Researcher: The target is the PDZ domain of human caspase recruitment domain-containing protein 14 (CARD14), and the binder is a nanobody.
Target sequence, numbered from its first residue: QVTMLAFQGDALLEQISVIGGNLTGIFIHRVTPGSAADQMALRPGTQIVMVDYEASEPLFKAVLEDTTLEEAVGLLRRVDGFCCLSVKVNT
Starting nanobody sequence, numbered straight along the chain: QVQLVESGGGLVQAGGSLRLSCAASGYGFRIQDAGWFRQAPGKEREGVAAMNVDTGRALYADSVKGRFTISRDKGKNTVYLQMDSLKPEDTATYYCAANSPDDETPGYAHWGQGTQVTVSS

Backbone model:
Amino acid sequence: QVTMLAFQGDALLEQISVIGGNLTGIFIHRVTPGSAADQMALRPGTQIVMVDYEASEPLFKAVLEDTTLEEAVGLLRRVDGFCCLSVKVNT
Amino acid sequence: QVQLVESGGGLVQAGGSLRLSCAASGYGFRIQDAGWFRQAPGKEREGVAAMNVDTGRALYADSVKGRFTISRDKGKNTVYLQMDSLKPEDTATYYCAANSPDDETPGYAHWGQGTQVTVSS
């Protein structure tokens, strides 16, 4: 099930690391304790399906379900401020 | 059962103001994290503002900074979005989303049904 959250994504790749790619999806590997990501309950194993970040004009939006890991890291590196993530929440 | 109910939407002229409210109900439910999102017809839902209700720390999308203000009334378990200097491109259905301390899953667990904001030129 997909849901969304919005938080302070400054230097997002200092807050989280990711694994996966190539049709397997992009999943959180580590979350920096005390970071905004941690406070929003992002945890290892959470799948990131989309990032929406207003870093420049036009609005940056990236779908990560079918990316390579290298592509996903490159896209997530651009996030530095208010961001919205769409994530899969397992029940 | 938790319900979030948005109110305060309507039709307003460009340059005008509206104040949206998001009231949470449900036994024992307290808003800890909240966000406002919007969706225009034919477009994807986007984040507008977010707040940690305990600290009062607020975040805004660049498109609304300086025009929109998120706030809260902890006693009423309610979060607000003050929208000033409205533009036609702000026209959308606005949604409130929230978590409580008891919601330990990623993402906002509770979503309202939305309130329509229409800004005419």

Modeller: Every structure and every binding outcome here is computed; nothing has been measured.

Researcher: The starting design is the current lead. For binding to the target, is the Gly107 to Asn variant an upgrade or a downgrade?

Modeller: A predicted downgrade, so the current lead stays. Gly107 is in CDR3, where it only grazes Thr3, Met4, Leu5 and Met40 of the target. Asparagine adds a side chain where glycine has none, so crowding is a likely cause. The variant's own placement is too uncertain to read contacts from.

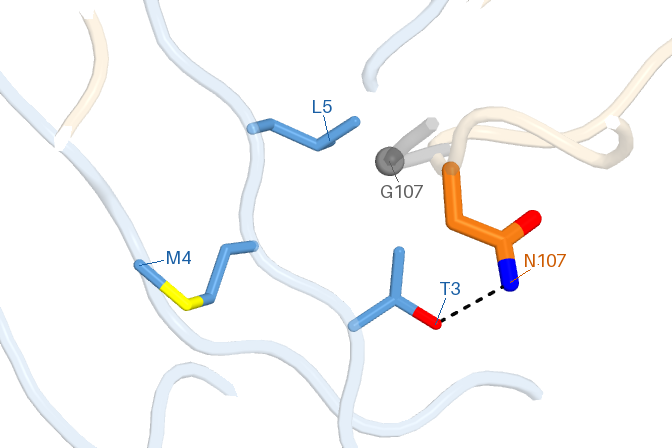
Close-up of Gly107 to Asn near target residues Thr3, Met4 and Leu5, with the old side chain gray, the new one orange and the target's residues blue. Dashes in these pictures mark polar contacts in a single prediction; the text goes by what most predictions agree on, which may be fewer bonds.

Researcher: Does Pro106 to Asn, also in CDR3, favour binding or disfavour it?

Modeller: It disfavours binding, by prediction, and the current lead is kept. Pro106 packs against the target's Val89. Asparagine is polar and probably a poorer partner for that nonpolar side chain. Whether it finds other contacts can't be said, because the model doesn't settle on a pose.

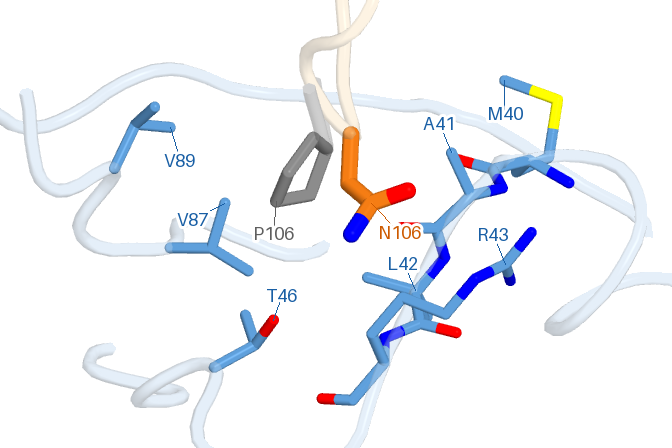
Close-up of Pro106 to Asn, laid onto the earlier design's pose, with target residues including Leu42, Arg43, Thr46 and Val89.

Researcher: Is the Tyr108 to His variant worth pursuing for binding?

Modeller: No, it is predicted to bind worse, and the lead is unchanged. In CDR3, Tyr108 does several jobs: its backbone hydrogen-bonds to the target's Thr3 and Met4, its side chain packs on Leu5 and Met40, and that side chain also hydrogen-bonds to the backbone of Ala6. Histidine's ring is smaller and more polar, so it probably fills this largely nonpolar site less well. The variant has no reliable pose to check that against.

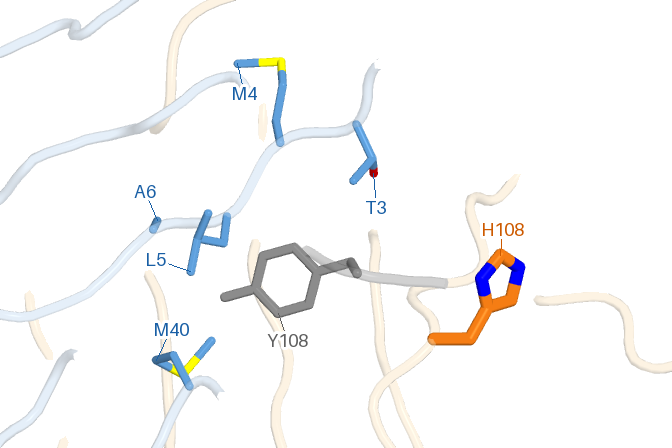
Close-up of Tyr108 to His, laid onto the earlier design's pose, with target residues Thr3, Met4, Leu5, Ala6 and Met40.

Researcher: What is the net effect on binding when the current lead takes two substitutions, Asp33 to Asn in CDR1 and Leu59 to Tyr in CDR2?

Modeller: A net gain in predicted binding, so this variant becomes the current lead. Residue 33 packs on the target's Met40 before and after. Leu59 packs on Phe7, Gln8 and Phe82 of the target; Tyr59 keeps all three, adds Ala36 and hydrogen-bonds to Gln39. The larger, partly polar tyrosine may therefore account for much of the gain, but the two substitutions are not separated. One contact is lost, between the binder's Asp62 and the target's Glu54.

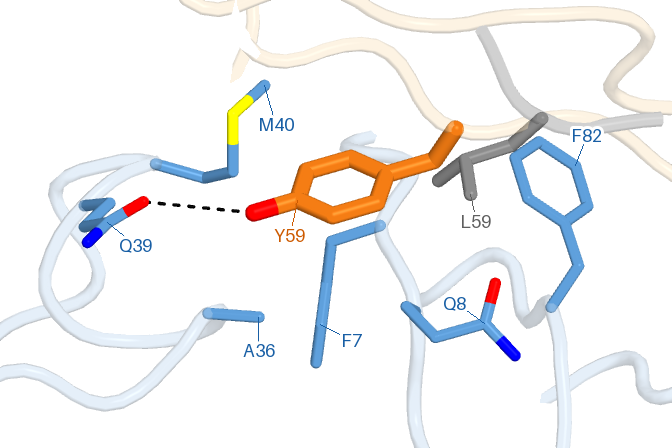
Close-up of Leu59 to Tyr with target residues Phe7, Gln8, Ala36, Gln39, Met40 and Phe82.

Researcher: Should I expect Tyr59 to Asp together with Tyr108 to Phe to boost binding?

Modeller: No, expect a large decline; the current lead stands. Tyr59 has the contacts just described, and Tyr108 still holds the target's Thr3-to-Ala6 stretch and Met40. Aspartate is small and charged, so it is probably a poor substitute for tyrosine beside Phe7 and Phe82. The variant's pose is unresolved, and the blame can't be divided between the two positions.

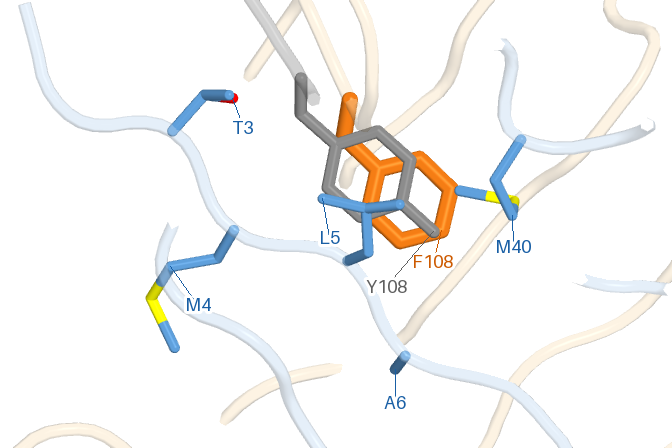
Close-up of Tyr108 to Phe with target residues Thr3, Met4, Leu5, Ala6 and Met40.

Researcher: Is the Asn99 to Arg variant, changed in CDR3, an upgrade or a downgrade?

Modeller: An upgrade, according to the predictions, and it is the new current lead. Asn99 hardly meets the target's Met40, whereas Arg99 packs on it, probably because arginine is longer. Elsewhere the changes are mixed: Tyr108 now packs on Ala6, but the binder's Ser63 loses its hydrogen bonds to Glu54, and Pro106 loses contact with Thr46.

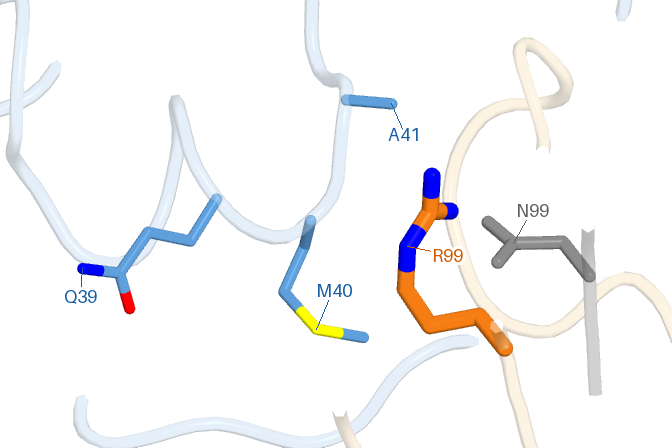
Close-up of Asn99 to Arg with target residues Gln39, Met40 and Ala41.

Researcher: Do Asn52 to Arg and Tyr59 to Leu, both in CDR2, favour binding or disfavour it?

Modeller: They strongly disfavour it in the predictions, so the lead does not change. Asn52 lies at the edge of the target's Gln39, and Tyr59 now packs on Gln8 and Phe82. Leucine gives up tyrosine's aromatic ring, which may weaken the packing on Phe82. With no dependable pose, the contribution of Arg52 stays unknown.

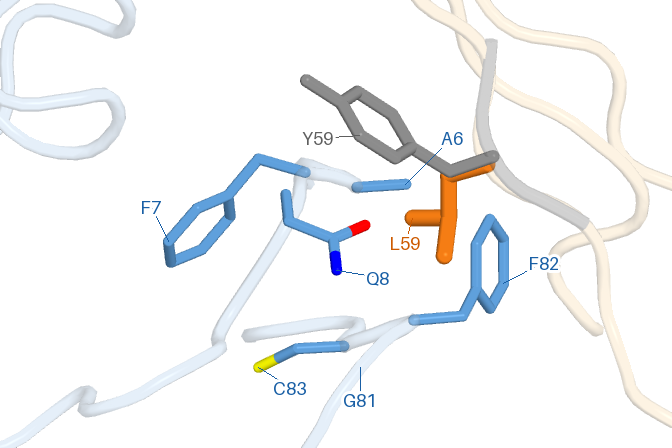
Close-up of Tyr59 to Leu, laid onto the earlier design's pose, with target residues including Phe7, Gln8 and Phe82.

Researcher: Is the variant with Tyr59 to Glu and Tyr108 to Phe worth pursuing?

Modeller: No, it is predicted to bind far worse, and the current lead remains. Glu59 still packs on the target's Gln8 and Phe82, and Phe108 keeps its packing and its backbone bond to Met4. What goes is the side-chain hydrogen bond from residue 108 to the backbone of Ala6, which phenylalanine, lacking the hydroxyl, cannot make. That may contribute, but the whole pose also shifts and the effects can't be separated.

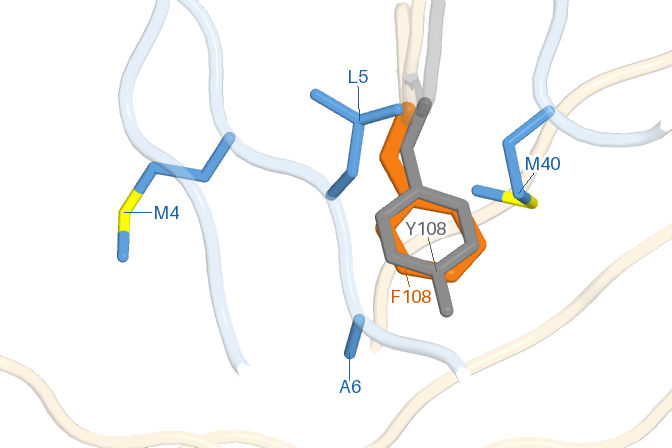
Close-up of Tyr108 to Phe, from the variant that also carries Tyr59 to Glu, with target residues Met4, Leu5, Ala6 and Met40.

Researcher: What is the net effect of Tyr59 to Leu combined with Tyr108 to Phe?

Modeller: A large net loss in predicted binding; the current lead holds. Both substitutions remove a tyrosine hydroxyl, and at 108 that rules out the side-chain bond to the target's Ala6 backbone. This is a plausible part of the loss, though the variant's contacts can't be read with confidence.

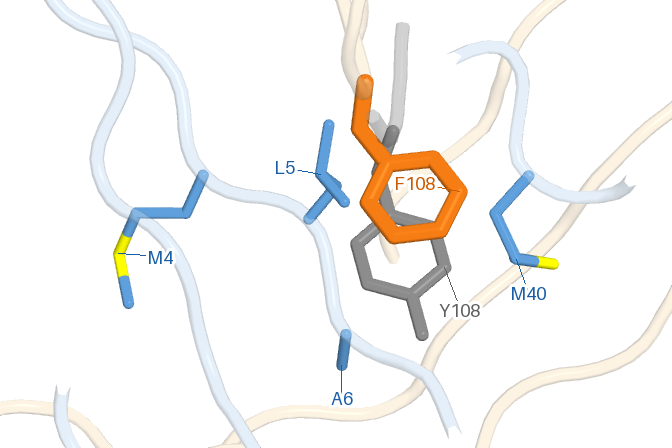
Close-up of Tyr108 to Phe, from the variant that also carries Tyr59 to Leu, with target residues Met4, Leu5, Ala6 and Met40.

Researcher: Should I expect a boost from Tyr59 to Val with Tyr108 to Trp?

Modeller: No, expect a steep decline, with the lead unchanged. Valine is much smaller than the tyrosine that packs on the target's Gln8 and Phe82, while tryptophan is bulkier than the tyrosine at 108. A mismatch in size at either site could be responsible. The model offers no firm pose to show which.

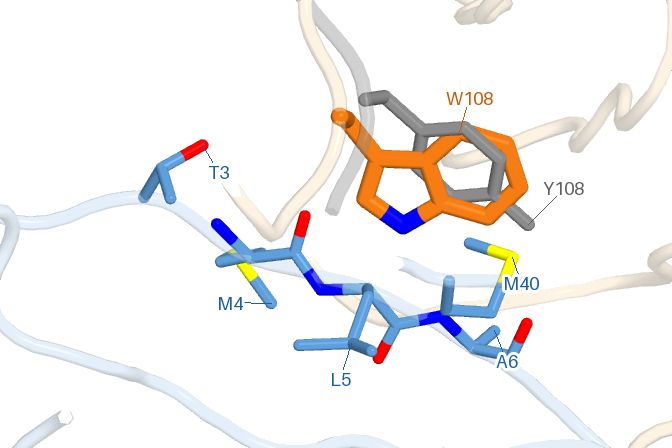
Close-up of Tyr108 to Trp, laid onto the earlier design's pose, with target residues Thr3, Met4, Leu5, Ala6 and Met40.

Researcher: Is the variant with Ala50 to Asp and Tyr59 to Phe, both in CDR2, an upgrade or a downgrade?

Modeller: A marked downgrade, as predicted, so the current lead is retained. The listed contacts don't explain it: residue 50 still packs on the target's Ala6, and residue 59 still packs on Gln8 and Phe82. One possibility is that aspartate puts a charge against nonpolar Ala6, but the loss of tyrosine's hydroxyl at 59 came in the same variant.

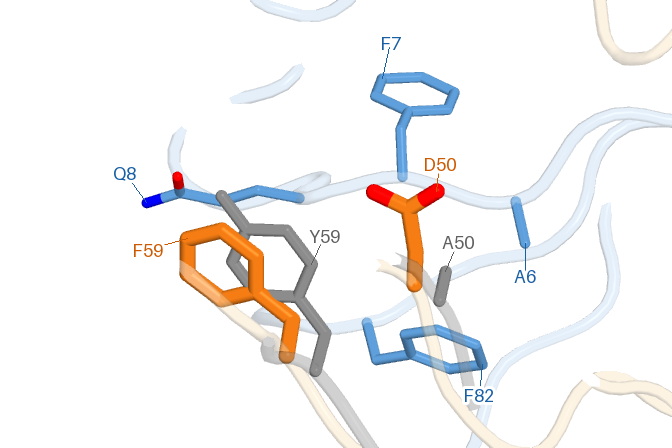
Close-up of Tyr59 to Phe and Ala50 to Asp with target residues Ala6, Phe7, Gln8 and Phe82.

Researcher: Do Tyr59 to Asn and Pro106 to Tyr favour binding?

Modeller: They disfavour it heavily, on the predictions, and the current lead stays in place. Asparagine is smaller than tyrosine and has no aromatic ring, so it probably packs less well on the target's Gln8 and Phe82. At 106, a bulky tyrosine replaces the compact proline that touches Val89. The new contacts are unclear, and neither change is tested alone here.

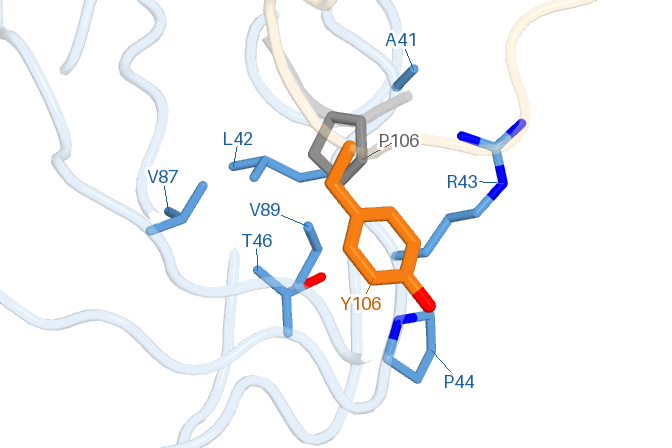
Close-up of Pro106 to Tyr with target residues including Leu42, Arg43, Thr46 and Val89.

Researcher: Is the variant with Asn33 to Val in CDR1 and Glu104 to Arg in CDR3 worth pursuing?

Modeller: No, much weaker binding is predicted, and the lead is kept. Asn33 packs on the target's Met40, and Glu104 just reaches Ala41. Those modest contacts don't explain so large a drop, and the variant's pose is too doubtful to help.

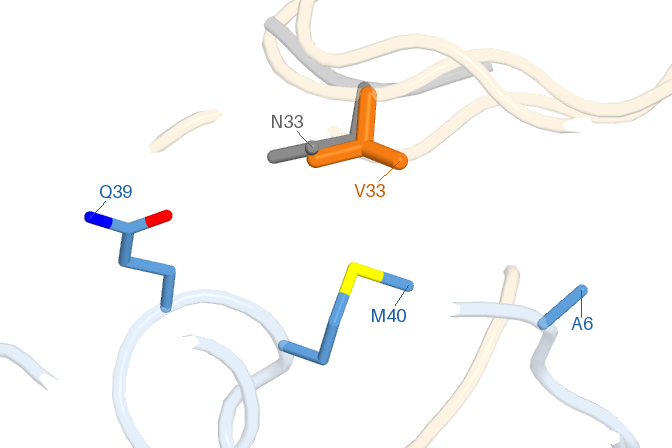
Close-up of Asn33 to Val, laid onto the earlier design's pose, with target residues Ala6, Gln39 and Met40.

Researcher: What is the net effect of Gly107 to Ser?

Modeller: A large net loss in predicted binding, leaving the current lead as it was. In this lead, Gly107 forms a backbone-to-backbone hydrogen bond with the target's Met40. Serine is small, but it is still a side chain where there was none, and that may be enough to disturb the fit. No trustworthy pose shows whether the bond survives.

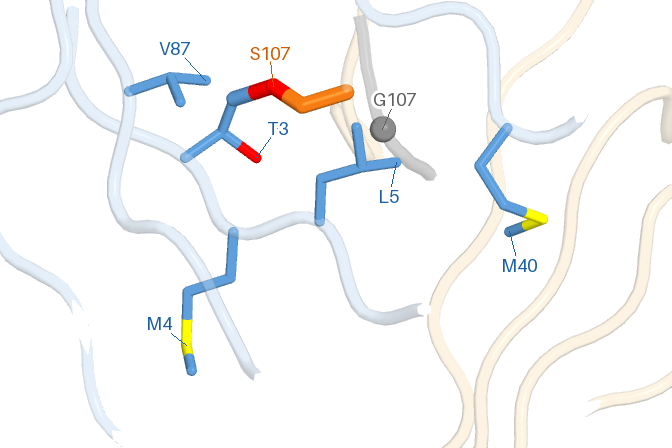
Close-up of Gly107 to Ser with target residues Thr3, Met4, Leu5, Met40 and Val87.

Researcher: Should I expect Thr55 to Val in CDR2 and Pro106 to Ser in CDR3 to boost binding?

Modeller: Yes, a boost is predicted, and this variant becomes the current lead. Ser106 gives up Val89 but packs on the target's Leu42 and Thr46, and its side chain hydrogen-bonds to Thr46 and to the backbone of Arg43. Small, polar serine seems to suit this spot. Val55 merely brushes Gln39, where Thr55 had no steady contact. Arg99 and Gly107 lose their contacts with Met40, so the gain is a trade, and the two substitutions are not tested apart.

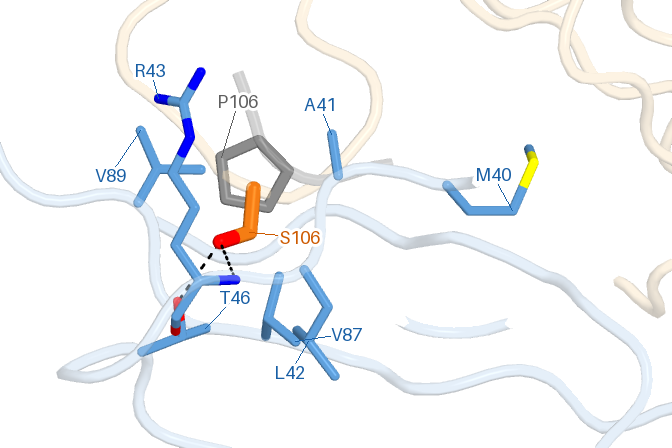
Close-up of Pro106 to Ser with target residues including Leu42, Arg43, Thr46 and Val89.

Researcher: Is the variant with Ala50 to Ile and Val55 to Asp, both in CDR2, an upgrade or a downgrade?

Modeller: A severe downgrade, by prediction; the lead is not replaced. Ile50 keeps the target's Ala6 and Phe82 and even adds Phe7. Asp55 loses its touch on Gln39, and the side chains of Asn33 and Asn52 lose their hydrogen bonds to Gln39's backbone. Those lost bonds may outweigh the extra packing, but which substitution causes this is unresolved.

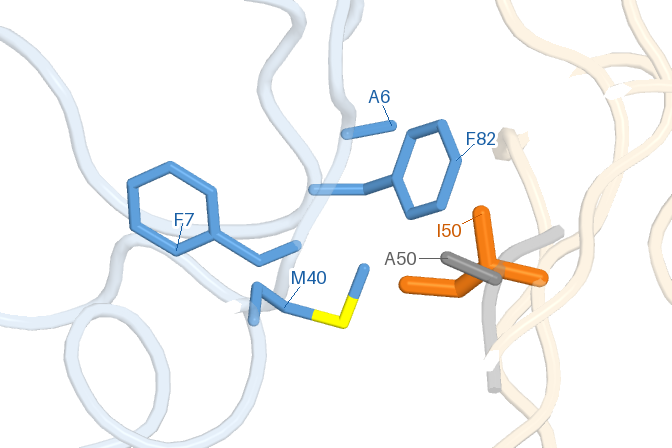
Close-up of Ala50 to Ile with target residues Ala6, Phe7, Met40 and Phe82.

Researcher: Which design is the overall best?

Modeller: The one with Asn33, Tyr59, Arg99, Val55 and Ser106. It is predicted to bind far better than the starting design.
Final nanobody sequence: QVQLVESGGGLVQAGGSLRLSCAASGYGFRIQNAGWFRQAPGKEREGVAAMNVDVGRAYYADSVKGRFTISRDKGKNTVYLQMDSLKPEDTATYYCAARSPDDETSGYAHWGQGTQVTVSS

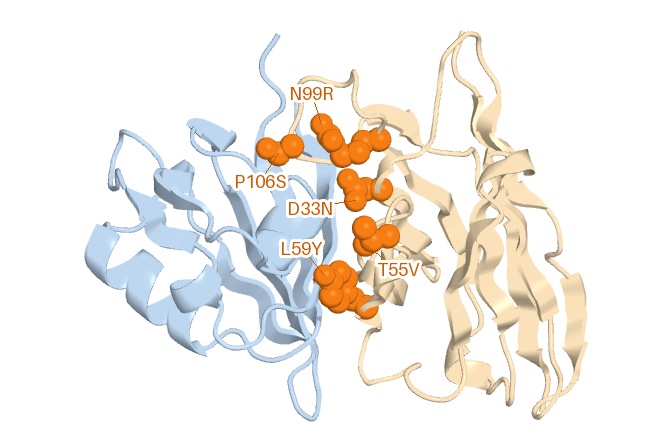
The whole final complex, with the target pale blue, the binder pale orange and the side chains that differ from the start as orange spheres.

Researcher: What does this target want from a binder?

Modeller: The predictions favor tyrosine at binder positions 59 and 108. Tyr59 packs into the patch around the target's Phe7, Gln8 and Phe82, and Tyr108 lines up along Thr3, Met4 and Leu5. Histidine at 108 is disfavoured on its own; every replacement of Tyr59, and phenylalanine or tryptophan at 108, was tested only alongside another change.

Position 107 favors glycine, since both side chains tried there, each alone, are predicted to hurt. At 106, small, polar serine looks best, though it arrived with Val55; polarity alone is not enough, as asparagine does worse than proline. Arginine at 99 is supported by itself. Asparagine at 33 is favored, with the doubt that it came in with Tyr59.

Keep residue 50 small: aspartate and isoleucine both appear in much weaker variants, though never alone. Be wary of acidic side chains at 50, 55 and 59, with the same caution. In the framework, Phe37 and Trp111 pack on the target's Met4, and Glu44 forms a salt bridge with its Lys61. None of these three was varied, so keeping them is sensible but untested.